The target is an EthD domain-containing protein from a Dothideomycetes fungus, and the sequence used may be just one domain of it. The binding site comprised a helical stretch and the loop and strand that follow it. The binder was a 126-residue nanobody (VHH), numbered sequentially rather than by an antibody scheme.

Target sequence: MPVIYTVLYPKGSVFDADYYANKHMPMALDLLPESLLGYKVYSFPDDAPFAIQCDTEFVSDEAFAGWKDGEVGKKLLEDLKKFSTEAPVIMRRTQLASST

Starting nanobody: QVQLVESGGGLVQAGGSLRLSCAVSGRTFNIRAVGWFRQAPGKEREFVATISLTTDVTLYADSVKGRFTISRDTAKNMVFLQMNSLKIEDTALYYCAVQLQRRPGALLRVGGYDYWGQGTQVTVSS

The two are predicted to dock like this:
Amino acid sequence: MPVIYTVLYPKGSVFDADYYANKHMPMALDLLPESLLGYKVYSFPDDAPFAIQCDTEFVSDEAFAGWKDGEVGKKLLEDLKKFSTEAPVIMRRTQLASST
Amino acid sequence: QVQLVESGGGLVQAGGSLRLSCAVSGRTFNIRAVGWFRQAPGKEREFVATISLTTDVTLYADSVKGRFTISRDTAKNMVFLQMNSLKIEDTALYYCAVQLQRRPGALLRVGGYDYWGQGTQVTVSS
């Protein structure tokens, strides 16, 4: 059953949203063809506590854990420097309800 | 609406090299990825290598990693497969294919590709 990891970048981040949406996340999807199923990127108003949220859908918790320790994880962490001055907060998310 | 022409196949001795070319024409403006697949007699078509044209990420089947290299020439709408250290088991009809739209998990799978060439034969002899 697919799982969601929500990625939040804090308000104090100097953040290149265009690079993130058009370069970083498409690269992540291509590098993880059997583990990352998709993603959604959201921005927030200037007065919110976070600047950017990305919801990432992985095939499993093991798939999420597996990329962080490998070659793909190193590449994605190095790429972080190109779009954010701050590290994100990452949280596993469980859907409790939906109207659809 | 997209046409693909493979070339560069032939007969080669084991340990040798070949370079396959894929010329892509037609409505090419939204091609997401170009992949190489192969089919040996009596077997299903299998993934060999792919390159994302939006990210330049390359991916390879485990059986060809370290021996095959996929690359592209953007100016000529060409994609290449450099095949080194060829083995008898690499003998197959090689196809290039294009993916127009992202589909989950699709870069490594036949079903993820929308247009196909007619193939070029690679035969590796001892």
């Amino acid at each position: 059953m697919p799982v969601i990891y929500t990625v939040l970048y804090p308000k104090g981040s100097v953040f290149d949203a265009d690079y993130y949406a058009n370069k970083h996340m498409p690269m992540a999807l291509d590098l993880l063809p059997e583990s990352l199923l998709g993603y959604k990127v959201y921005s927030f108003p200037d007065d919110a506590p976070f600047a950017i949220q990305c919801d990432t859908e992985f095939v499993s918790d093991e798939a999420f854990a597996g990329w962080k320790d490998g070659e793909v994880g190193k590449k994605l962490l190095e790429d972080l420097k190109k779009f954010s001055t701050e590290a994100p907060v990452i949280m596993r998310r469980t859907q409790l309800a939906s109207s659809t | 609406q997209v046409q693909l022409v493979e070339s560069g196949g032939g007969l080669v001795q084991a340990g040798g090299s070949l370079r396959l070319s894929c010329a892509v024409s037609g409505r090419t403006f939204n091609i997401r990825a170009v992949g190489w697949f192969r089919q040996a007699p009596g077997k299903e078509r299998e993934f060999v290598a792919t390159i994302s044209l939006t990210t330049d990420v390359t991916l390879y089947a485990d059986s060809v990693k370290g021996r095959f290299t996929i690359s592209r020439d953007t100016a000529k709408n060409m994609v290449f497969l450099q095949m080194n250290s060829l083995k008898i088991e690499d003998t197959a009809l090689y196809y290039c294919a294009v993916q127009l739209q992202r589909r989950p998990g699709a870069l490594l799978r036949v079903g993820g590709y929308d247009y196909w060439g007619q193939g070029t034969q690679v035969t590796v002899s001892s």

All structures and binding outcomes described here were computational predictions, and none was measured experimentally.

In the starting model, the target's helical D30 formed salt bridges with nanobody R32 (CDR1) and R102 (CDR3) and hydrogen bonds with S52 and T55 (CDR2). Nanobody L59 and L108 rested against the target's loop residue P33, and R109 paired with the target's E34. Each variant was made from, and compared with, the best design so far, termed the baseline.

## Variant 1: R102L

R102L, in CDR3, was predicted to be strongly deleterious. The arginine had lain against the target's L29 and formed a salt bridge with D30. With leucine, no binding pose could be modelled reliably. Leucine is shorter and cannot make polar contacts, which may have mattered beside this acidic site. The starting design remained the baseline.

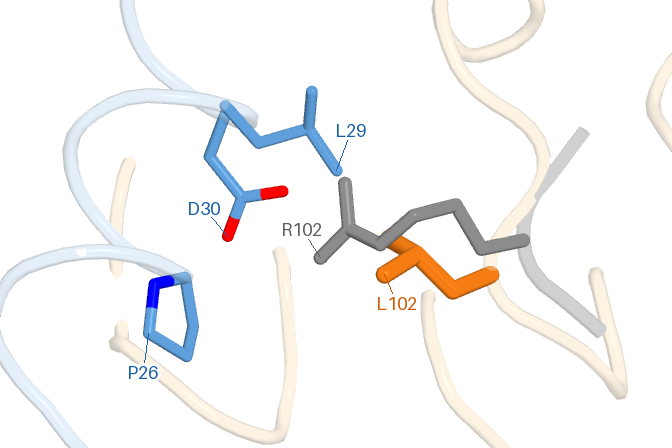
R102L near target P26, L29 and D30, with the old side chain in gray, the new one in orange and target residues in blue. The close-ups each come from a single predicted structure, whose polar contacts are dashed; the text goes by what most predictions agree on, which may be fewer bonds.

## Variant 2: T55S

Predicted binding was essentially unchanged by T55S in CDR2. Serine retained threonine's hydrogen bond to target D30 and its contact with M27, but no longer touched P26. Nanobody V57 gained contact with M27, while R102 lost its salt bridge. The hydroxyl thus appeared more important than threonine's methyl group. The mutation was not kept.

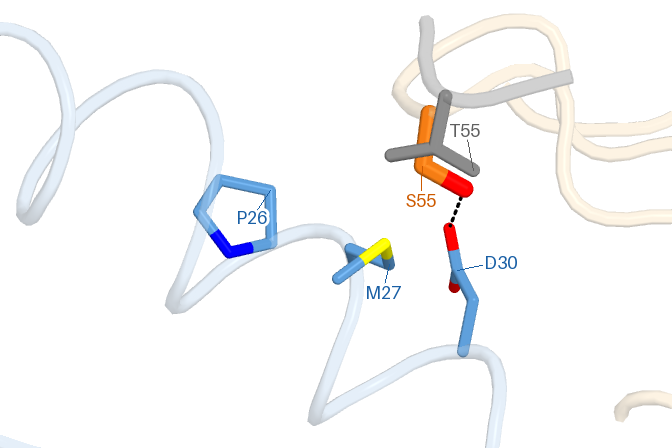
T55S beside target P26, M27 and D30.

## Variant 3: R32K/P104N

R32K/P104N greatly underperformed the baseline in silico and was discarded. R32 in CDR1 had paired with target D30, and P104 in CDR3 had rested on the strand residue L37. The variant had no dependable pose. Lysine keeps the charge but offers fewer hydrogen-bonding geometries, while asparagine removes proline's rigidity and nonpolar surface. Either change could have been responsible.

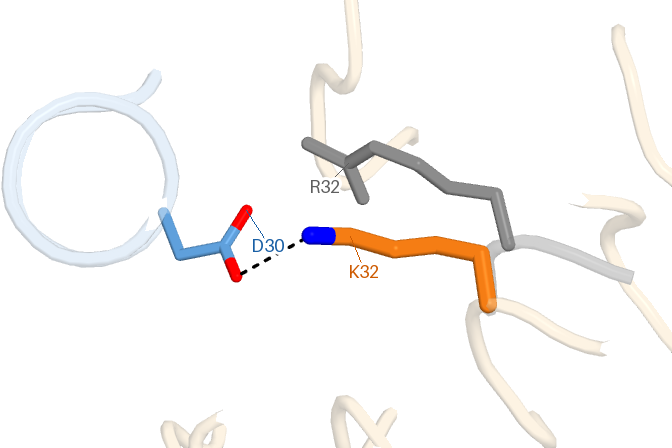
R32K with target D30.

## Variant 4: V57N/L59W

The CDR2 pair V57N/L59W lowered predicted affinity sharply and was dropped. V57 had contacted target D30 and L31, and L59 had covered P33. No credible complex was obtained afterwards. A polar amide beside L31 and a bulky indole beside P33 were both plausible liabilities, but their effects could not be separated.

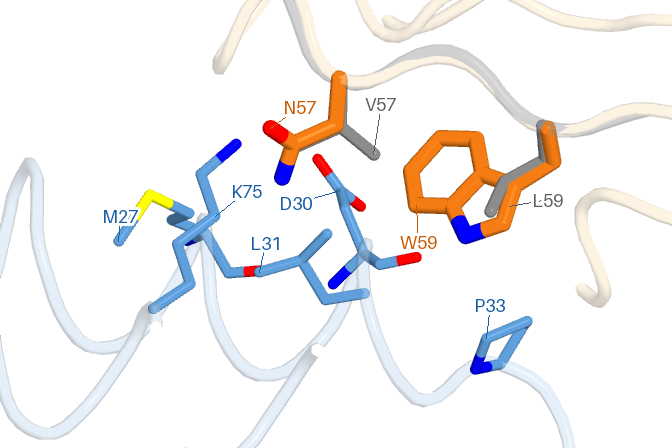
V57N/L59W overlaid on the baseline pose, near target M27, D30, L31, P33 and K75.

## Variant 5: T54R

With T54R in CDR2, predicted binding became stronger. Threonine had only grazed target D30, whereas arginine lay against P26 on the helix. Its length probably let it use surface that threonine could not reach. Nanobody R32 also gained contact with L29, while R102 lost both L29 and its D30 salt bridge, suggesting that this ion pair was dispensable. The variant became the baseline.

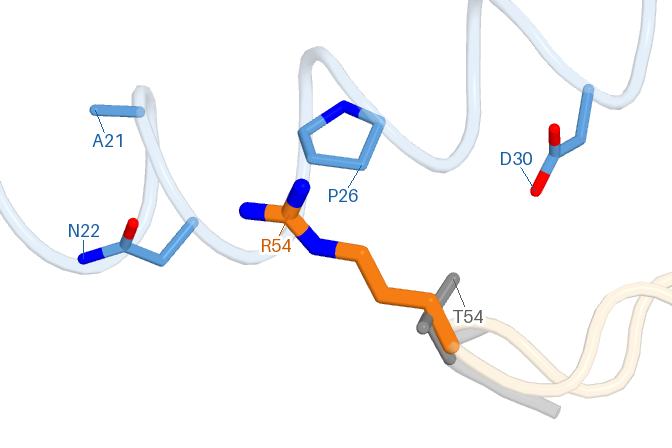
T54R alongside target A21, N22, P26 and D30.

## Variant 6: R54I

R54I was expected to hurt binding. Isoleucine gave up arginine's contact with target P26 and made no consistent replacement, and the L29 contact passed back from nanobody R32 to R102. Like threonine, isoleucine is short and β-branched, which supported the idea that this CDR2 position needed reach. R54 was retained.

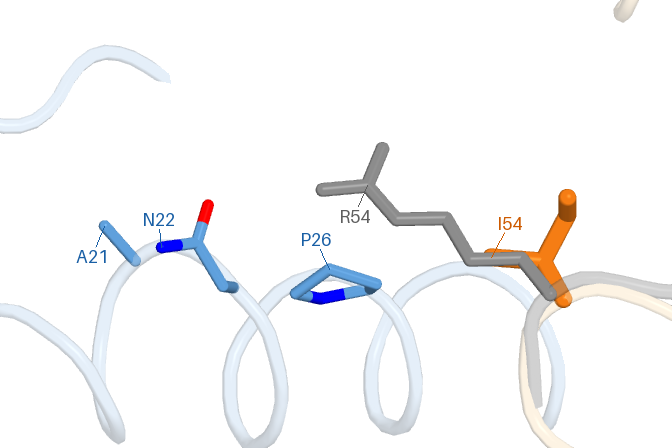
R54I facing target A21, N22 and P26.

## Variant 7: R32Y/S52L

Predicted affinity fell steeply with R32Y/S52L, and the baseline stood. R32 in CDR1 had touched target L29 and paired with D30, while S52 in CDR2 had hydrogen-bonded to D30. The variant could not be placed on the target with confidence. It altered two partners of the same carboxylate, removing a charge from one and replacing the other's hydroxyl with a larger nonpolar group, so this comparison could not identify the cause.

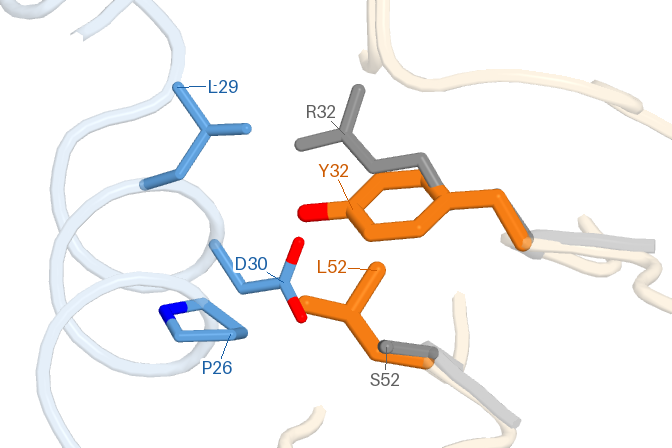
R32Y/S52L overlaid on the baseline pose, near target P26, L29 and D30.

## Variant 8: L59I

L59I, in CDR2, weakened predicted binding and was not adopted. Isoleucine still touched target P33, as leucine had, but nanobody T55 lost contact with M27. Branching closer to the backbone may have shifted how CDR2 sat on the helix, although the contacts offered only a partial explanation.

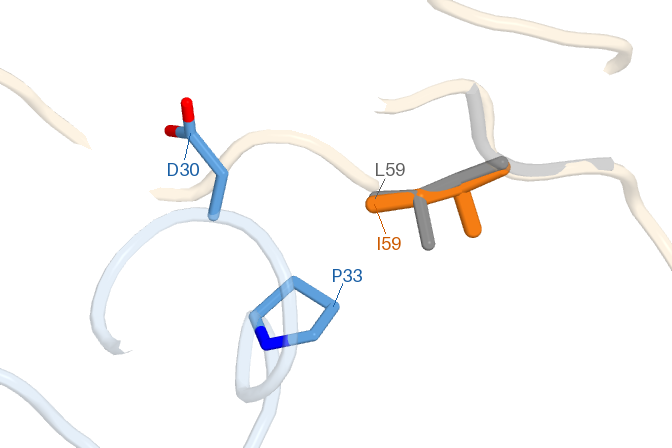
L59I next to target D30 and P33.

## Variant 9: R32Y

R32Y alone outperformed the baseline in silico. In place of arginine's salt bridge to target D30 and contact with L29, the CDR1 tyrosine hydrogen-bonded to D30 and lay against it. Nanobody R102 regained its L29 contact and D30 salt bridge and added a hydrogen bond to the L29 backbone. A neutral donor at position 32 may have eased competition between two arginines for one carboxylate. The result also implicated S52L in the loss seen with variant 7. R32Y was carried forward alongside T54R.

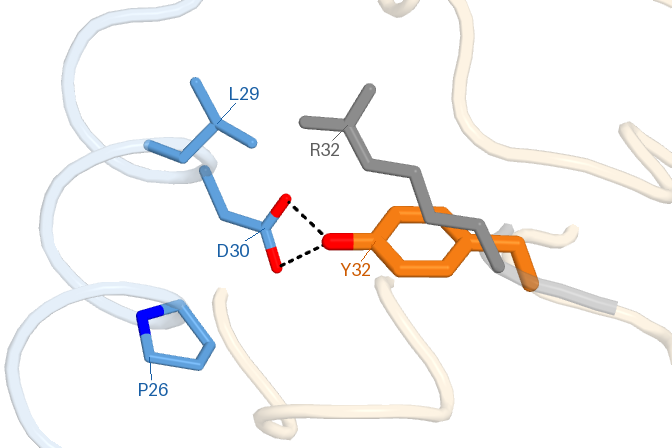
R32Y with target P26, L29 and D30.

## Variant 10: R102H/L107I

The CDR3 pair R102H/L107I was predicted to be neutral. Histidine stayed against target L29 but lost arginine's backbone hydrogen bond and D30 salt bridge. Isoleucine preserved leucine's contact with P33, and nanobody G105 gained a backbone-to-backbone hydrogen bond with P33, possibly offsetting the losses. A compact polar ring was therefore tolerated at position 102, at least in this combination. The baseline was unchanged.

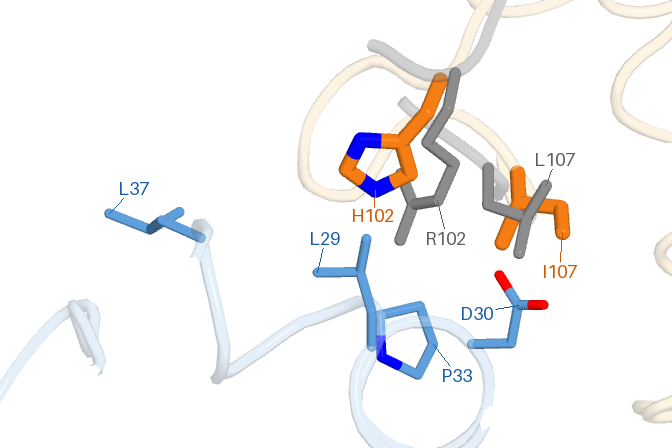
R102H/L107I among target L29, D30, P33 and L37.

## Variant 11: L59F/L107F

L59F/L107F gave much weaker predicted binding and was rejected. The two phenylalanines, in CDR2 and CDR3 respectively, maintained the leucines' contacts with target P33. F107 also reached D30, and nanobody R109 gained a salt bridge with E34. These contacts did not account for the decline, although two rigid rings may have fitted poorly around one proline.

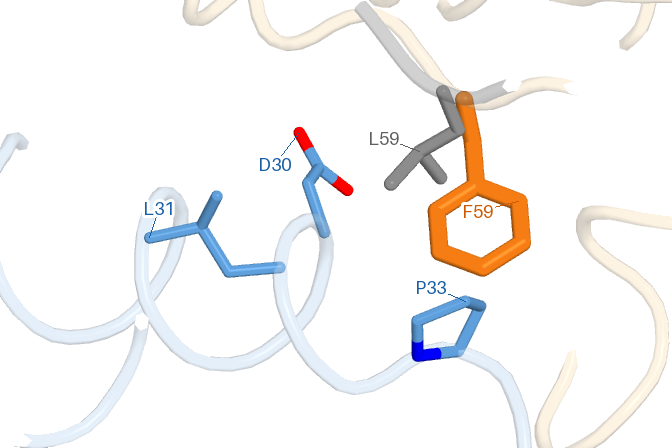
L59F, one of the two mutations, beside target D30, L31 and P33.

## Variant 12: L59F

On its own, L59F was also predicted to be highly deleterious. Leucine had rested on target P33, but phenylalanine left the complex without a reliable pose. This mutation was thus sufficient for a large loss, leaving the effect of L107F unresolved. Together with the isoleucine and tryptophan variants, it suggested a fit specific to leucine's size and shape. L59 was kept.

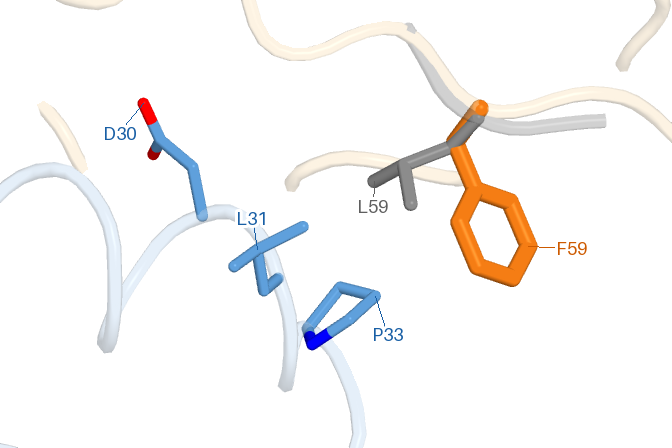
L59F with target D30, L31 and P33.

## Variant 13: R54T/R102Y

R54T/R102Y was expected to hurt binding severely and was set aside. In this baseline, R54 in CDR2 touched target P26 and hydrogen-bonded to the N22 backbone, while R102 in CDR3 engaged L29 and D30. No trustworthy pose remained after both were replaced. Reverting position 54 presumably cost its reach along the helix, but the contribution of tyrosine at position 102 was not isolated.

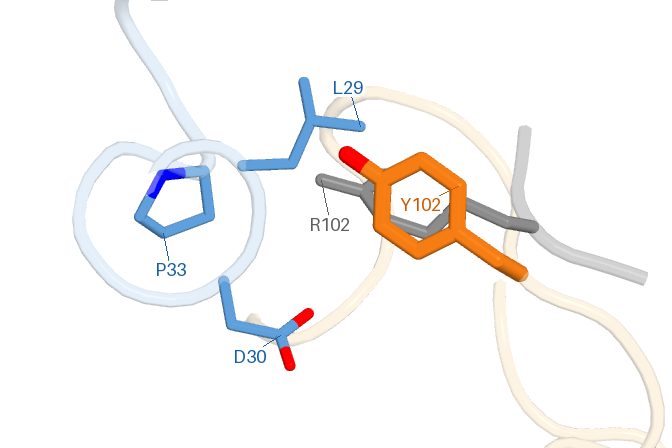
R102Y, one of the two mutations, near target L29, D30 and P33.

## Variant 14: Y32R/R54F

Y32R/R54F underperformed in silico by a wide margin, leaving the baseline in place. Y32 in CDR1 had hydrogen-bonded to target D30, and R54 in CDR2 had spanned N22 and P26. The variant's placement was too uncertain to assign contacts. It reversed a favorable mutation and introduced a ring that cannot donate a hydrogen bond to N22, so both changes may have contributed.

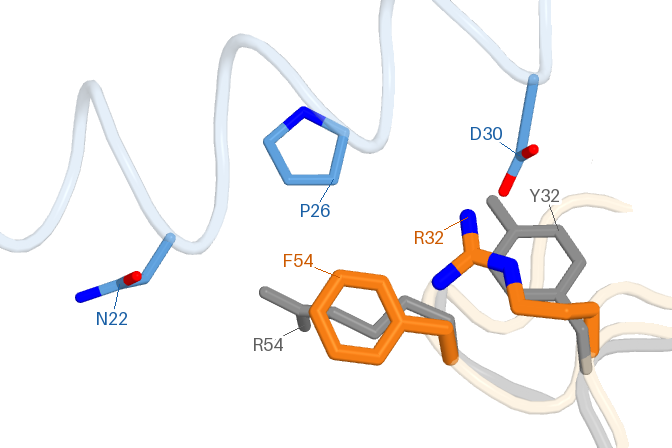
Y32R/R54F near target N22, P26 and D30.

## Variant 15: T55S/G105R

Predicted affinity increased with T55S/G105R. In CDR2, serine kept the hydrogen bond to target D30 and the P26 contact, but not that with M27. In CDR3, G105 had scarcely met P33, whereas R105 formed a backbone-to-backbone hydrogen bond with it. R105 also engaged E34 through a salt bridge and a hydrogen bond to its backbone, and lay against E34, L37 and the target's V59.

Nanobody R102 exchanged its D30 salt bridge and L29 hydrogen bond for hydrogen bonds to the backbone of L36 and L37. S52 fitted more closely against D30, and L108 lost contact with E34. Because T55S had been neutral on an earlier baseline, G105R was the likelier source of the gain, although it was never tested alone. Both mutations entered the baseline.

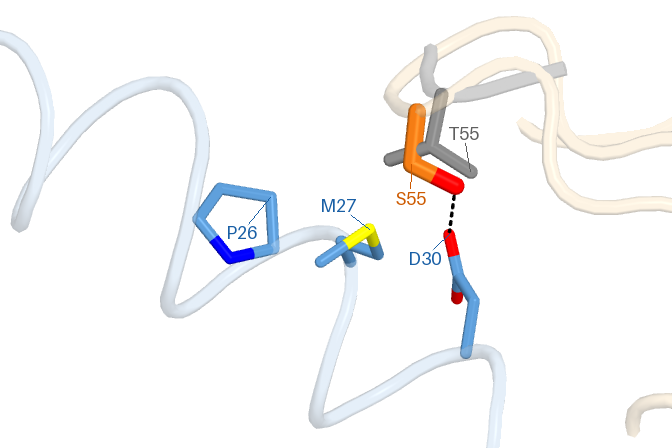
T55S, one of the two mutations, beside target P26, M27 and D30.

## Variant 16: Y32L

Y32L, in CDR1, markedly weakened predicted binding and was not retained. Tyrosine had hydrogen-bonded to target D30, whereas leucine made no persistent contact. CDR2 loosened as well, with R54 losing its hydrogen bond to N22, S55 losing P26 and V57 losing M27. Position 32 apparently required a long side chain able to donate a hydrogen bond, as both tyrosine and arginine can.

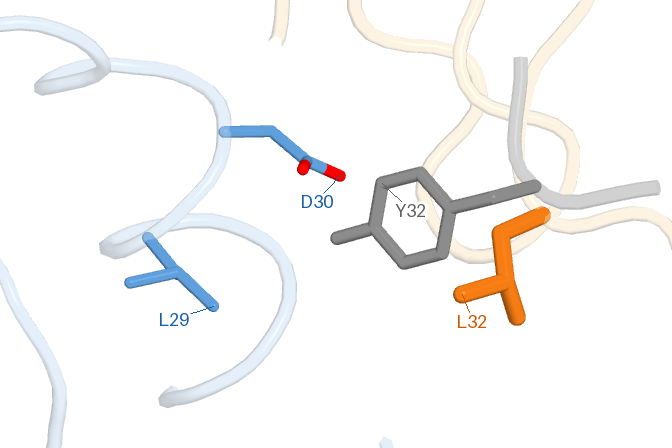
Y32L near target L29 and D30.

## Final design and target preferences

The best design was variant 15, which carried R32Y/T54R/T55S/G105R relative to the start. Its interface was modelled with confidence, and its predicted binding was much stronger than that of the starting nanobody.

Final nanobody: QVQLVESGGGLVQAGGSLRLSCAVSGRTFNIYAVGWFRQAPGKEREFVATISLRSDVTLYADSVKGRFTISRDTAKNMVFLQMNSLKIEDTALYYCAVQLQRRPRALLRVGGYDYWGQGTQVTVSS

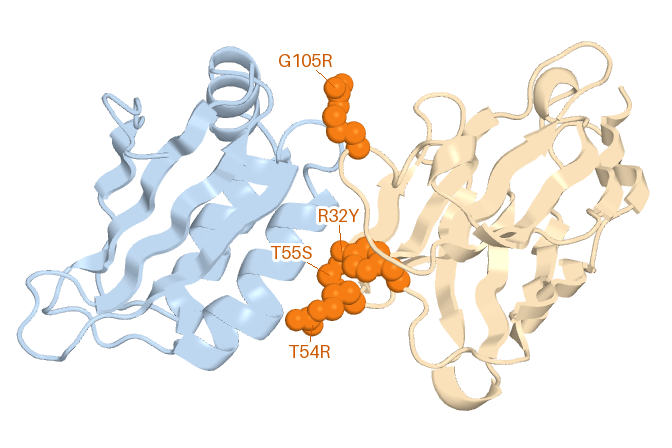
The final complex, with the target in pale blue, the nanobody in pale orange and side chains that differ from the start as orange spheres.

The predictions favored surrounding target D30 with hydroxyl donors: tyrosine at nanobody position 32, serine at 52, and serine or threonine at 55. Salt bridges to D30 were not required. Long arginines suited the edges of the site, with R54 reaching target N22 and P26, and R105, introduced together with S55, reaching E34, L37 and V59. Position 102 accommodated arginine or, alongside L107I, histidine against L29.

The nonpolar part of the modelled interface relied on nanobody V57 against target M27 and L31, P104 against L37, and L59, L107 and L108 around P33. Of these, only position 59 was varied alone, and it preferred leucine to isoleucine or phenylalanine. The predictions argued against those two substitutions, against short β-branched residues at 54, and against leucine in place of the polar side chains at 32, 102 and probably 52.